Target, ferrous iron transport protein A from a Clostridiaceae bacterium (possibly a single domain of it): MVPLTCIKPGEECKILRVVGKDNLRSHLKDMGFVPGSSIQLICANCDNVICKLKNTRIAIDQDIARKIMV

Starting binder, a nanobody (VHH) of 126 residues: QVQLQESGGGLVQAGGSLRLSCAASGGTISDLASAWFRQAPGKAREFAAGITSRRDATDYEDSVKGRFTISRDNAKNTMYLQMNSLKPEDTAVYYCAAVEHKGIFIFDSSDEYKYWGKGTQVTVSS

Predicted starting complex, target first:
């Protein structure tokens, strides 16, 4: 189990869980970041990642992306 | 108030190139997530390319990937779309759009973007 920020661009994986405070976890769950969902890392830099989830492109700060375990 | 103004549109033959510019005022372009959307006649507005705030993570709609490049010049407070190998299917009004930094957002959804330019026409003849 690793943070989303540790996978390579282009890799597709499944979400295992989301960690963090209750309101952040609830918001991520509402956007589709739930266990079993497929996620593809598109691009990453020091501040941001872009990922693809359910055919949408989602931009996420590094701090938030570290809370998505894959 | 952030204001965006597109320029660089026009008529070009298939296979040609254009560079669109999106000049920002009333805000700093590097602090904004920015994107280009396009709308062909009779079609919905669609995402073409986007760039995150600050450290320039980018992505592109599949049909333009490898041909279009989004970039930013912070000294000129301007975003660009370099369009190469243009096809008649690229004919559309191109809009630049921007929004203040968010920790998480749907990067390719027009509903996420707050500031919009008026659009610039790109016409690609065969």
């Amino acid at each position: 189990m690793v943070p989303l920020t540790c996978i390579k661009p282009g890799e597709e994986c499944k979400i295992l869980r989301v960690v963090g405070k209750d309101n952040l976890r609830s918001h991520l769950k509402d956007m589709g970041f739930v266990p079993g969902s497929s996620i593809q890392l598109i691009c990453a830099n020091c501040d941001n990642v872009i990922c693809k989830l359910k055919n949408t492109r989602i931009a996420i700060d590094q701090d938030i992306a570290r809370k998505i375990m894959v | 108030q952030v204001q965006l103004q597109e320029s660089g549109g026009g008529l070009v033959q298939a296979g040609g190139s254009l560079r669109l510019s999106c000049a920002a005022s009333g805000g700093t372009i590097s602090d904004l997530a920015s994107a280009w959307f396009r709308q062909a006649p009779g079609k919905a507005r669609e995402f073409a390319a986007g760039i995150t705030s600050r450290r320039d993570a980018t992505d592109y709609e599949d049909s333009v990937k490898g041909r279009f490049t989004i970039s930013r010049d912070n000294a000129k407070n301007t975003m660009y779309l370099q369009m190469n190998s243009l096809k008649p299917e690229d004919t559309a009004v191109y809009y630049c759009a921007a929004v203040e930094h968010k920790g998480i957002f749907i990067f390719d959804s027009s509903d996420e973007y707050k500031y919009w330019g008026k659009g610039t026409q790109v016409t690609v003849s065969s």

The site on the target centred on strand residues I42 to N45, N48 to I50 and T56 to D61, bordered by helix residue M31 and loop residues F33 and D47. In the starting model, the nanobody's CDR3 made backbone hydrogen bonds with target R57, A59 and D61, while CDR2 lay against target N45, D47, N48 and I50. Binder D59, D62 and D108 formed salt bridges with target R57.

All structures and outcomes here were computed by a model, and none was measured in an assay. Each design was compared with the baseline, the best design up to that point. Numbering is sequential along each chain and follows no antibody scheme.

## Design 1: G103S

G103S, in CDR3, was predicted to be harmless but brought no gain. Like glycine, the serine made a backbone hydrogen bond with target D61, and it also packed against that residue. Next to it, binder I104 exchanged target F33 and I58 for L28 and I64, and binder I106 settled against target M31. Trading one hydrophobic patch for another apparently came out even. The starting design remained the baseline.

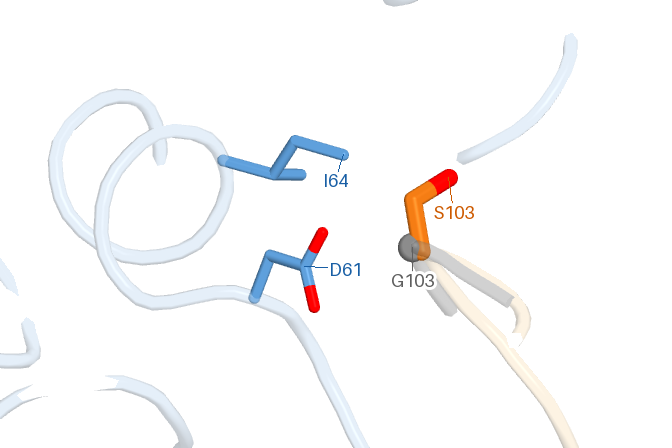
G103S beside target D61 and I64, with the old side chain in gray, the new one in orange and target residues in blue. Dashes in these pictures mark polar contacts in a single prediction; only those that persist from model to model count as bonds in the text.

## Design 2: I106V

Shortening CDR3 residue 106 with I106V was predicted to be tolerated, with no real change. Isoleucine had only grazed target M31, T56 and R57, and valine did the same. The methyl group removed had probably contributed little to the interface. The substitution was not kept.

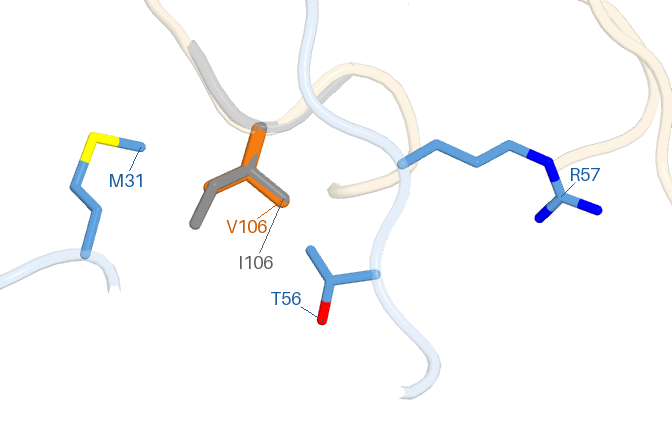
I106V with target M31, T56 and R57.

## Design 3: A57L

A57L, in CDR2, was predicted to be helpful. Alanine had reached only target I50, whereas leucine also packed against C43, A44, N45, N48 and V49. The branched hydrophobic side chain seemed to fill space along these strands that a methyl group had left empty. That apparently outweighed the packing lost elsewhere, between binder F47 and target R57, binder T52 and target N48, and binder R55 and target N45. This design became the baseline.

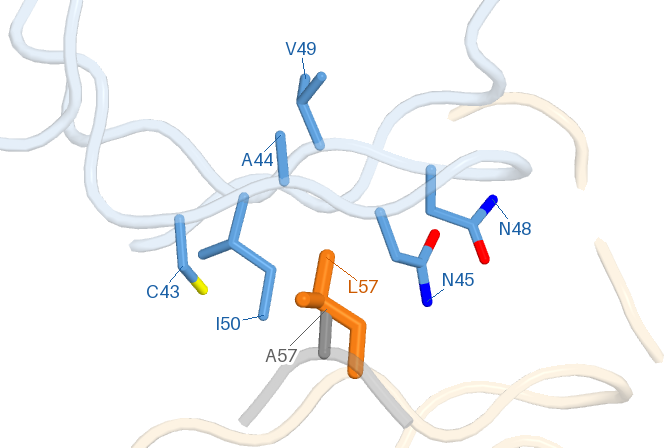
A57L with target C43, A44, N45, N48, V49 and I50.

## Design 4: F107I

In CDR3, F107I was predicted to be neutral. Phenylalanine had packed against target I50, R57, I58 and A59 while its backbone hydrogen-bonded to that of R57. Isoleucine gave up only the I58 contact, and binder D59 picked up packing on target I50. In this background, an aliphatic side chain seemed able to cover most of the ring's surface. The baseline kept F107.

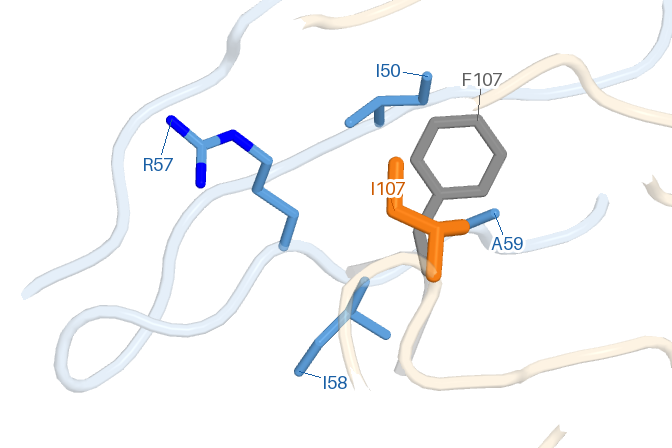
F107I with target I50, R57, I58 and A59.

## Design 5: F105Y

Adding a hydroxyl group in CDR3 through F105Y was predicted to be advantageous. Both aromatic residues packed on target A59 and made a backbone hydrogen bond with it, so the contacts did not explain the gain. A more polar ring tip might have suited a partly exposed position, but no new hydrogen bond appeared. The baseline now carried A57L/F105Y.

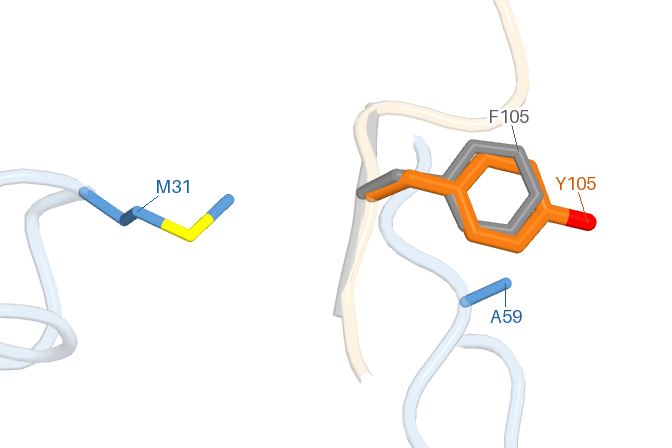
F105Y with target M31 and A59.

## Design 6: F107I

Made again on the baseline containing Y105, F107I was predicted to be harmful. Isoleucine kept its backbone hydrogen bond and packing with target R57, but no longer reached I50, I58 or A59. Binder D108 also lost its packing on target T56 and its hydrogen bond to the R57 backbone, although binder D59 again gained target I50.

Designs 4 and 6 differed only at binder position 105, which suggested that the two CDR3 positions were coupled. A substitution tolerated in one background could not be assumed safe in the next. F107 was retained.

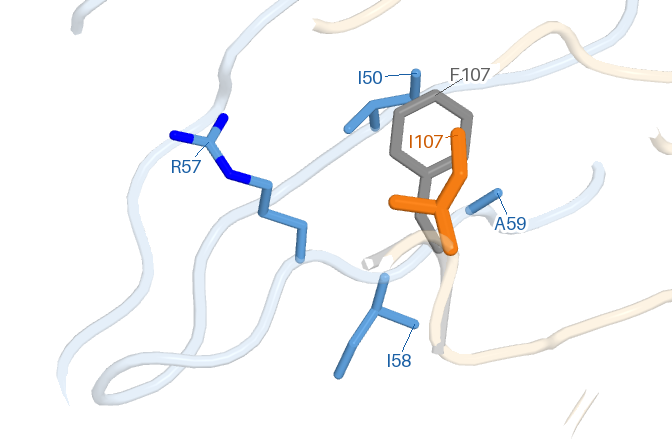
F107I in the Y105 background, with target I50, R57, I58 and A59.

## Design 7: D56G

The CDR2 substitution D56G was predicted to be helpful. Aspartate and glycine each made only marginal contact with target N45, so direct contacts offered no explanation. Glycine may have let the loop adopt a more comfortable backbone shape next to binder L57, or removing a negative charge may have helped in a loop that approached target D47. Neither idea was tested separately. The baseline became D56G/A57L/F105Y.

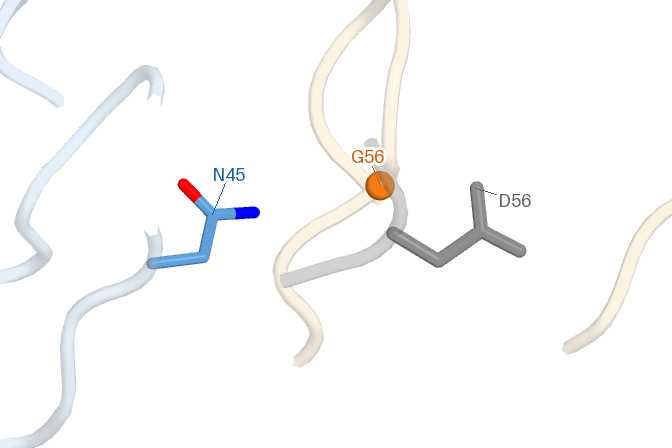
D56G with target N45.

## Design 8: F107A

F107A was predicted to be severely damaging. The model could no longer place the nanobody on the target with confidence, so no contacts could be assigned to the alanine. Phenylalanine had spanned target I50, R57, I58 and A59, a surface far too broad for a methyl group to cover. Side-chain bulk here probably helped hold CDR3 against the target strand. The baseline was unchanged.

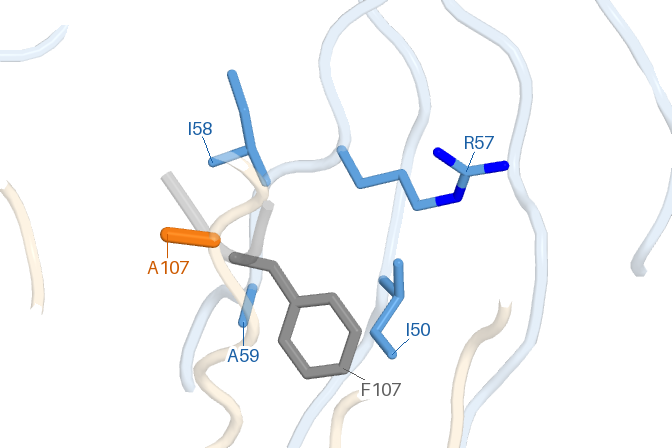
F107A laid onto the earlier design's pose, with target I50, R57, I58 and A59.

## Design 9: F107L

Leucine at the same position, F107L, was predicted to be tolerated, without improving on the baseline. It preserved the backbone hydrogen bond with target R57 and the packing on I50 and R57, but lost I58 and A59. Binder F47 gained packing on target R57, and binder D59 on target I50, perhaps in compensation.

An aromatic ring was therefore not essential. Position 107 seemed to need a sizeable hydrophobic side chain that reached target I50, as both tolerated replacements did and the harmful isoleucine of design 6 did not. Phenylalanine stayed in place.

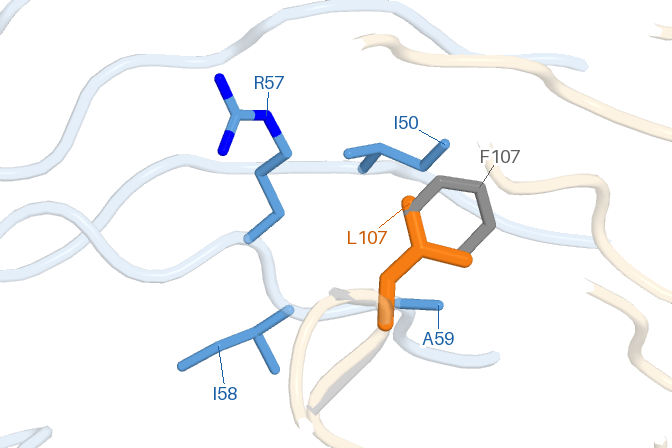
F107L with target I50, R57, I58 and A59.

## Design 10: I106T

A polar residue in CDR3, introduced by I106T, was predicted to be harmless and left the outcome essentially unchanged. Threonine packed on target T56, where isoleucine had merely brushed M31, T56 and R57. As with valine, the result suggested that this side chain sat at the edge of the interface. It was not carried forward.

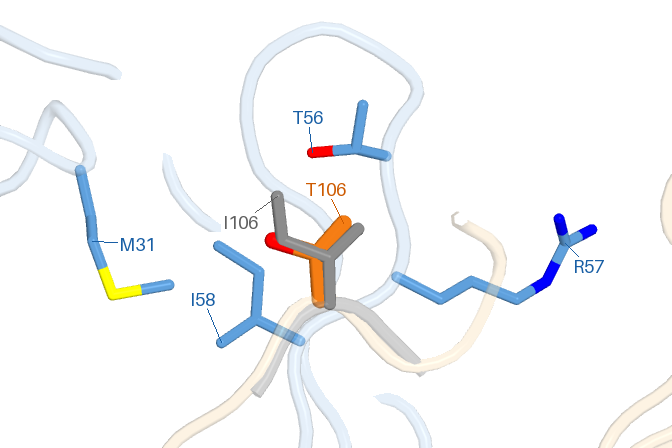
I106T with target M31, T56, R57 and I58.

## Design 11: T52D

T52D, in CDR2, was predicted to be strongly harmful. In this baseline, threonine both hydrogen-bonded to target N48 and packed against it, and aspartate kept only the hydrogen bond. Binder R55 lost its backbone hydrogen bond to target D47 while gaining packing on N45.

Lost packing alone was an unlikely cause, because design 3 had improved despite losing the same N48 contact. More plausibly, a carboxylate was costly to bury near the acidic target D47 and disturbed the loop around it. T52 was kept.

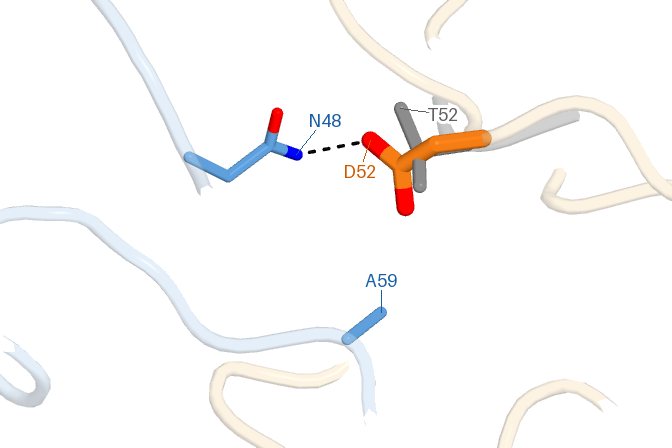
T52D with target N48 and A59.

## Design 12: I106E

I106E put a negative charge into CDR3 and was predicted to be tolerated, neither helping nor hurting. Glutamate replaced the glancing contacts of isoleucine with packing on target T56, and formed no salt bridge with nearby R57. Hydrophobic, polar and acidic residues had now all fared alike here, consistent with a side chain largely open to solvent. The baseline retained I106.

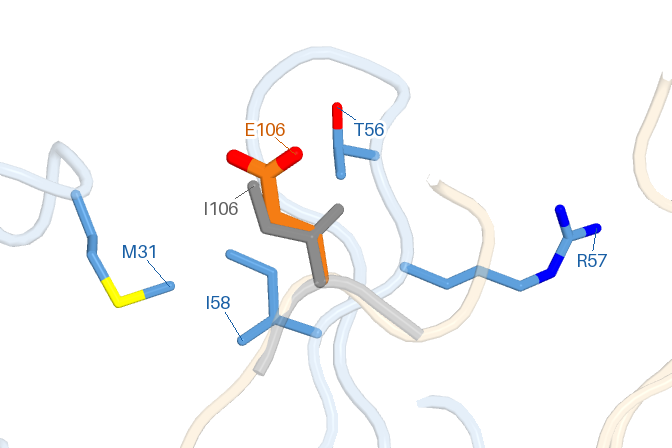
I106E with target M31, T56, R57 and I58.

## Design 13: D59I

Replacing an acidic CDR2 residue through D59I was predicted to be damaging. Aspartate had packed against target R57 and formed a salt bridge with it, while isoleucine packed on target I50 instead. Target R57 also lost its backbone hydrogen bond with binder Y60 and its salt bridge with binder D62, and binder F107 lost target A59.

The new hydrophobic contact, along with one between binder I106 and target T56, did not make up for this. D59 probably helped position the arginine for its other partners. The substitution was dropped.

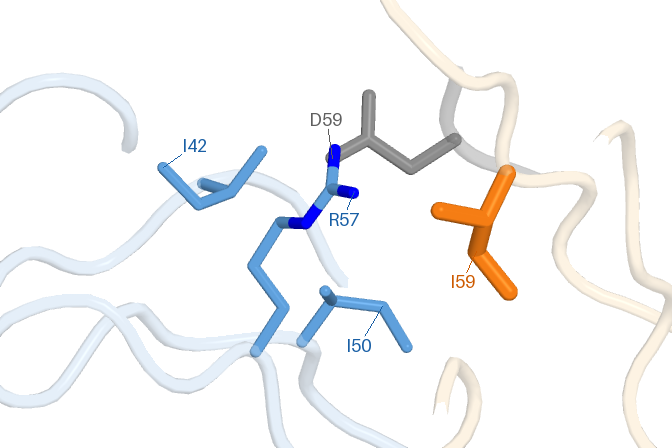
D59I with target I42, I50 and R57.

## Design 14: S53A

For S53A, in CDR2, the predicted effect was neutral. Serine and alanine alike had only a faint contact with target N48. The hydroxyl group apparently did little for the interface, even though it was next to the sensitive binder T52. The baseline stood.

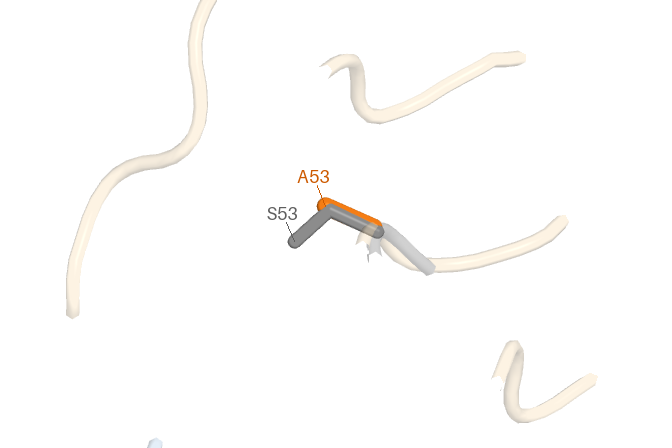
S53A, with no target residue close enough to be drawn.

## Design 15: Y105T

Y105T, in CDR3, was predicted to be harmful. Threonine maintained the backbone hydrogen bond with target A59 but could not reproduce the ring's packing against it. Binder T52 lost its packing on target N48, and binder I104 moved from target F33 and I58 to L28 and I64.

The same I104 shift had been harmless in design 1, so the missing ring was the likelier cause. Since phenylalanine had also fallen short of tyrosine, neither a ring nor a hydroxyl alone seemed to match the two together. Y105 was retained.

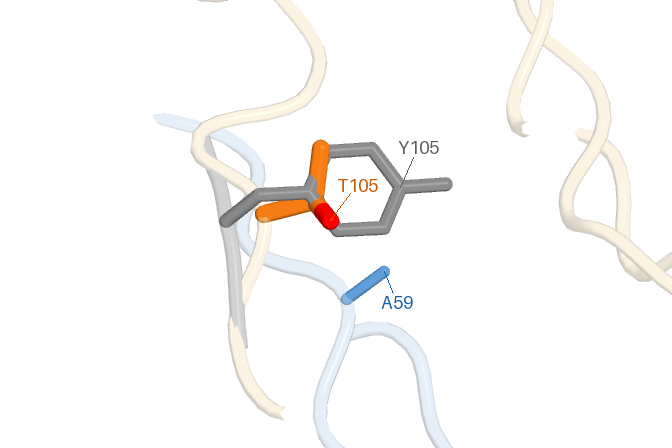
Y105T with target A59.

## Design 16: L57W

Enlarging CDR2 residue 57 with L57W was predicted to be highly damaging. Tryptophan still packed on target C43, A44, N45 and I50, but lost the contacts that leucine made with N48 and V49. Binder D108 also lost its packing on target T56. The rigid indole was probably too large to settle into the space leucine occupied. With alanine apparently too small, this position seemed to reward fit more than bulk. L57 stayed.

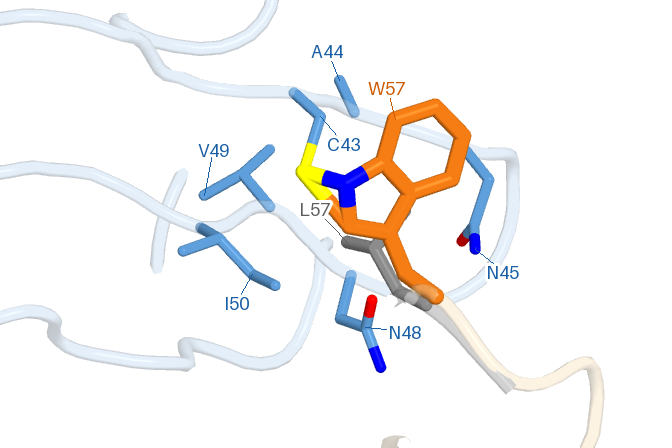
L57W with target C43, A44, N45, N48, V49 and I50.

## The final design

The best design overall was design 7, carrying D56G/A57L/F105Y. It was predicted to be far better than the starting nanobody, and its interface was modelled with confidence.

Final sequence: QVQLQESGGGLVQAGGSLRLSCAASGGTISDLASAWFRQAPGKAREFAAGITSRRGLTDYEDSVKGRFTISRDNAKNTMYLQMNSLKPEDTAVYYCAAVEHKGIYIFDSSDEYKYWGKGTQVTVSS

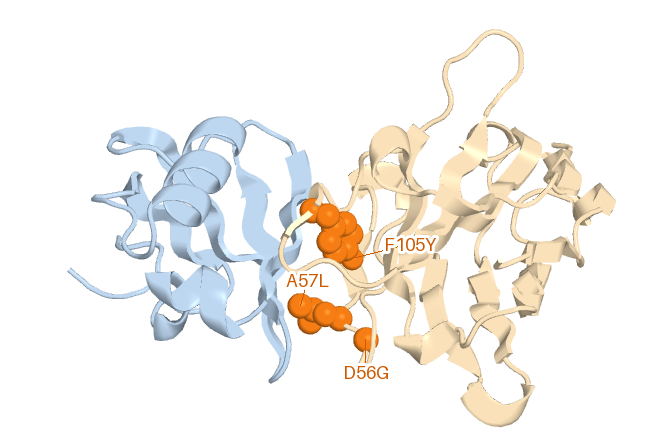
The whole final complex, with the target in pale blue, the binder in pale orange and the side chains that differ from the start as orange spheres.

## What the predictions favored for this target

The modelled interface rested on CDR3 pairing with the target backbone, through binder G103 with target D61, Y105 with A59 and F107 with R57. The predictions favored tyrosine at binder 105 and a large hydrophobic residue reaching target I50 at 107, where phenylalanine was dependable and leucine was tolerated. Binder I104 covered target M31, F33, I58 and I60, though it was never substituted.

In CDR2, they favored a medium-sized hydrophobic leucine at 57, glycine over aspartate at 56, and the small, uncharged threonine at 52 against target N48. Charges were paired, with binder R55 meeting target D47 and binder D59, D62 and D108 surrounding target R57. Of these charged residues, only D59 was tested.

Binder positions 53, 103 and 106 accepted every replacement tried, without gain. The predictions argued against a negative charge at 52, tryptophan at 57, a hydrophobic replacement for the acid at 59, and loss of the ring at 105. At 107, they disfavored alanine and, alongside Y105, isoleucine.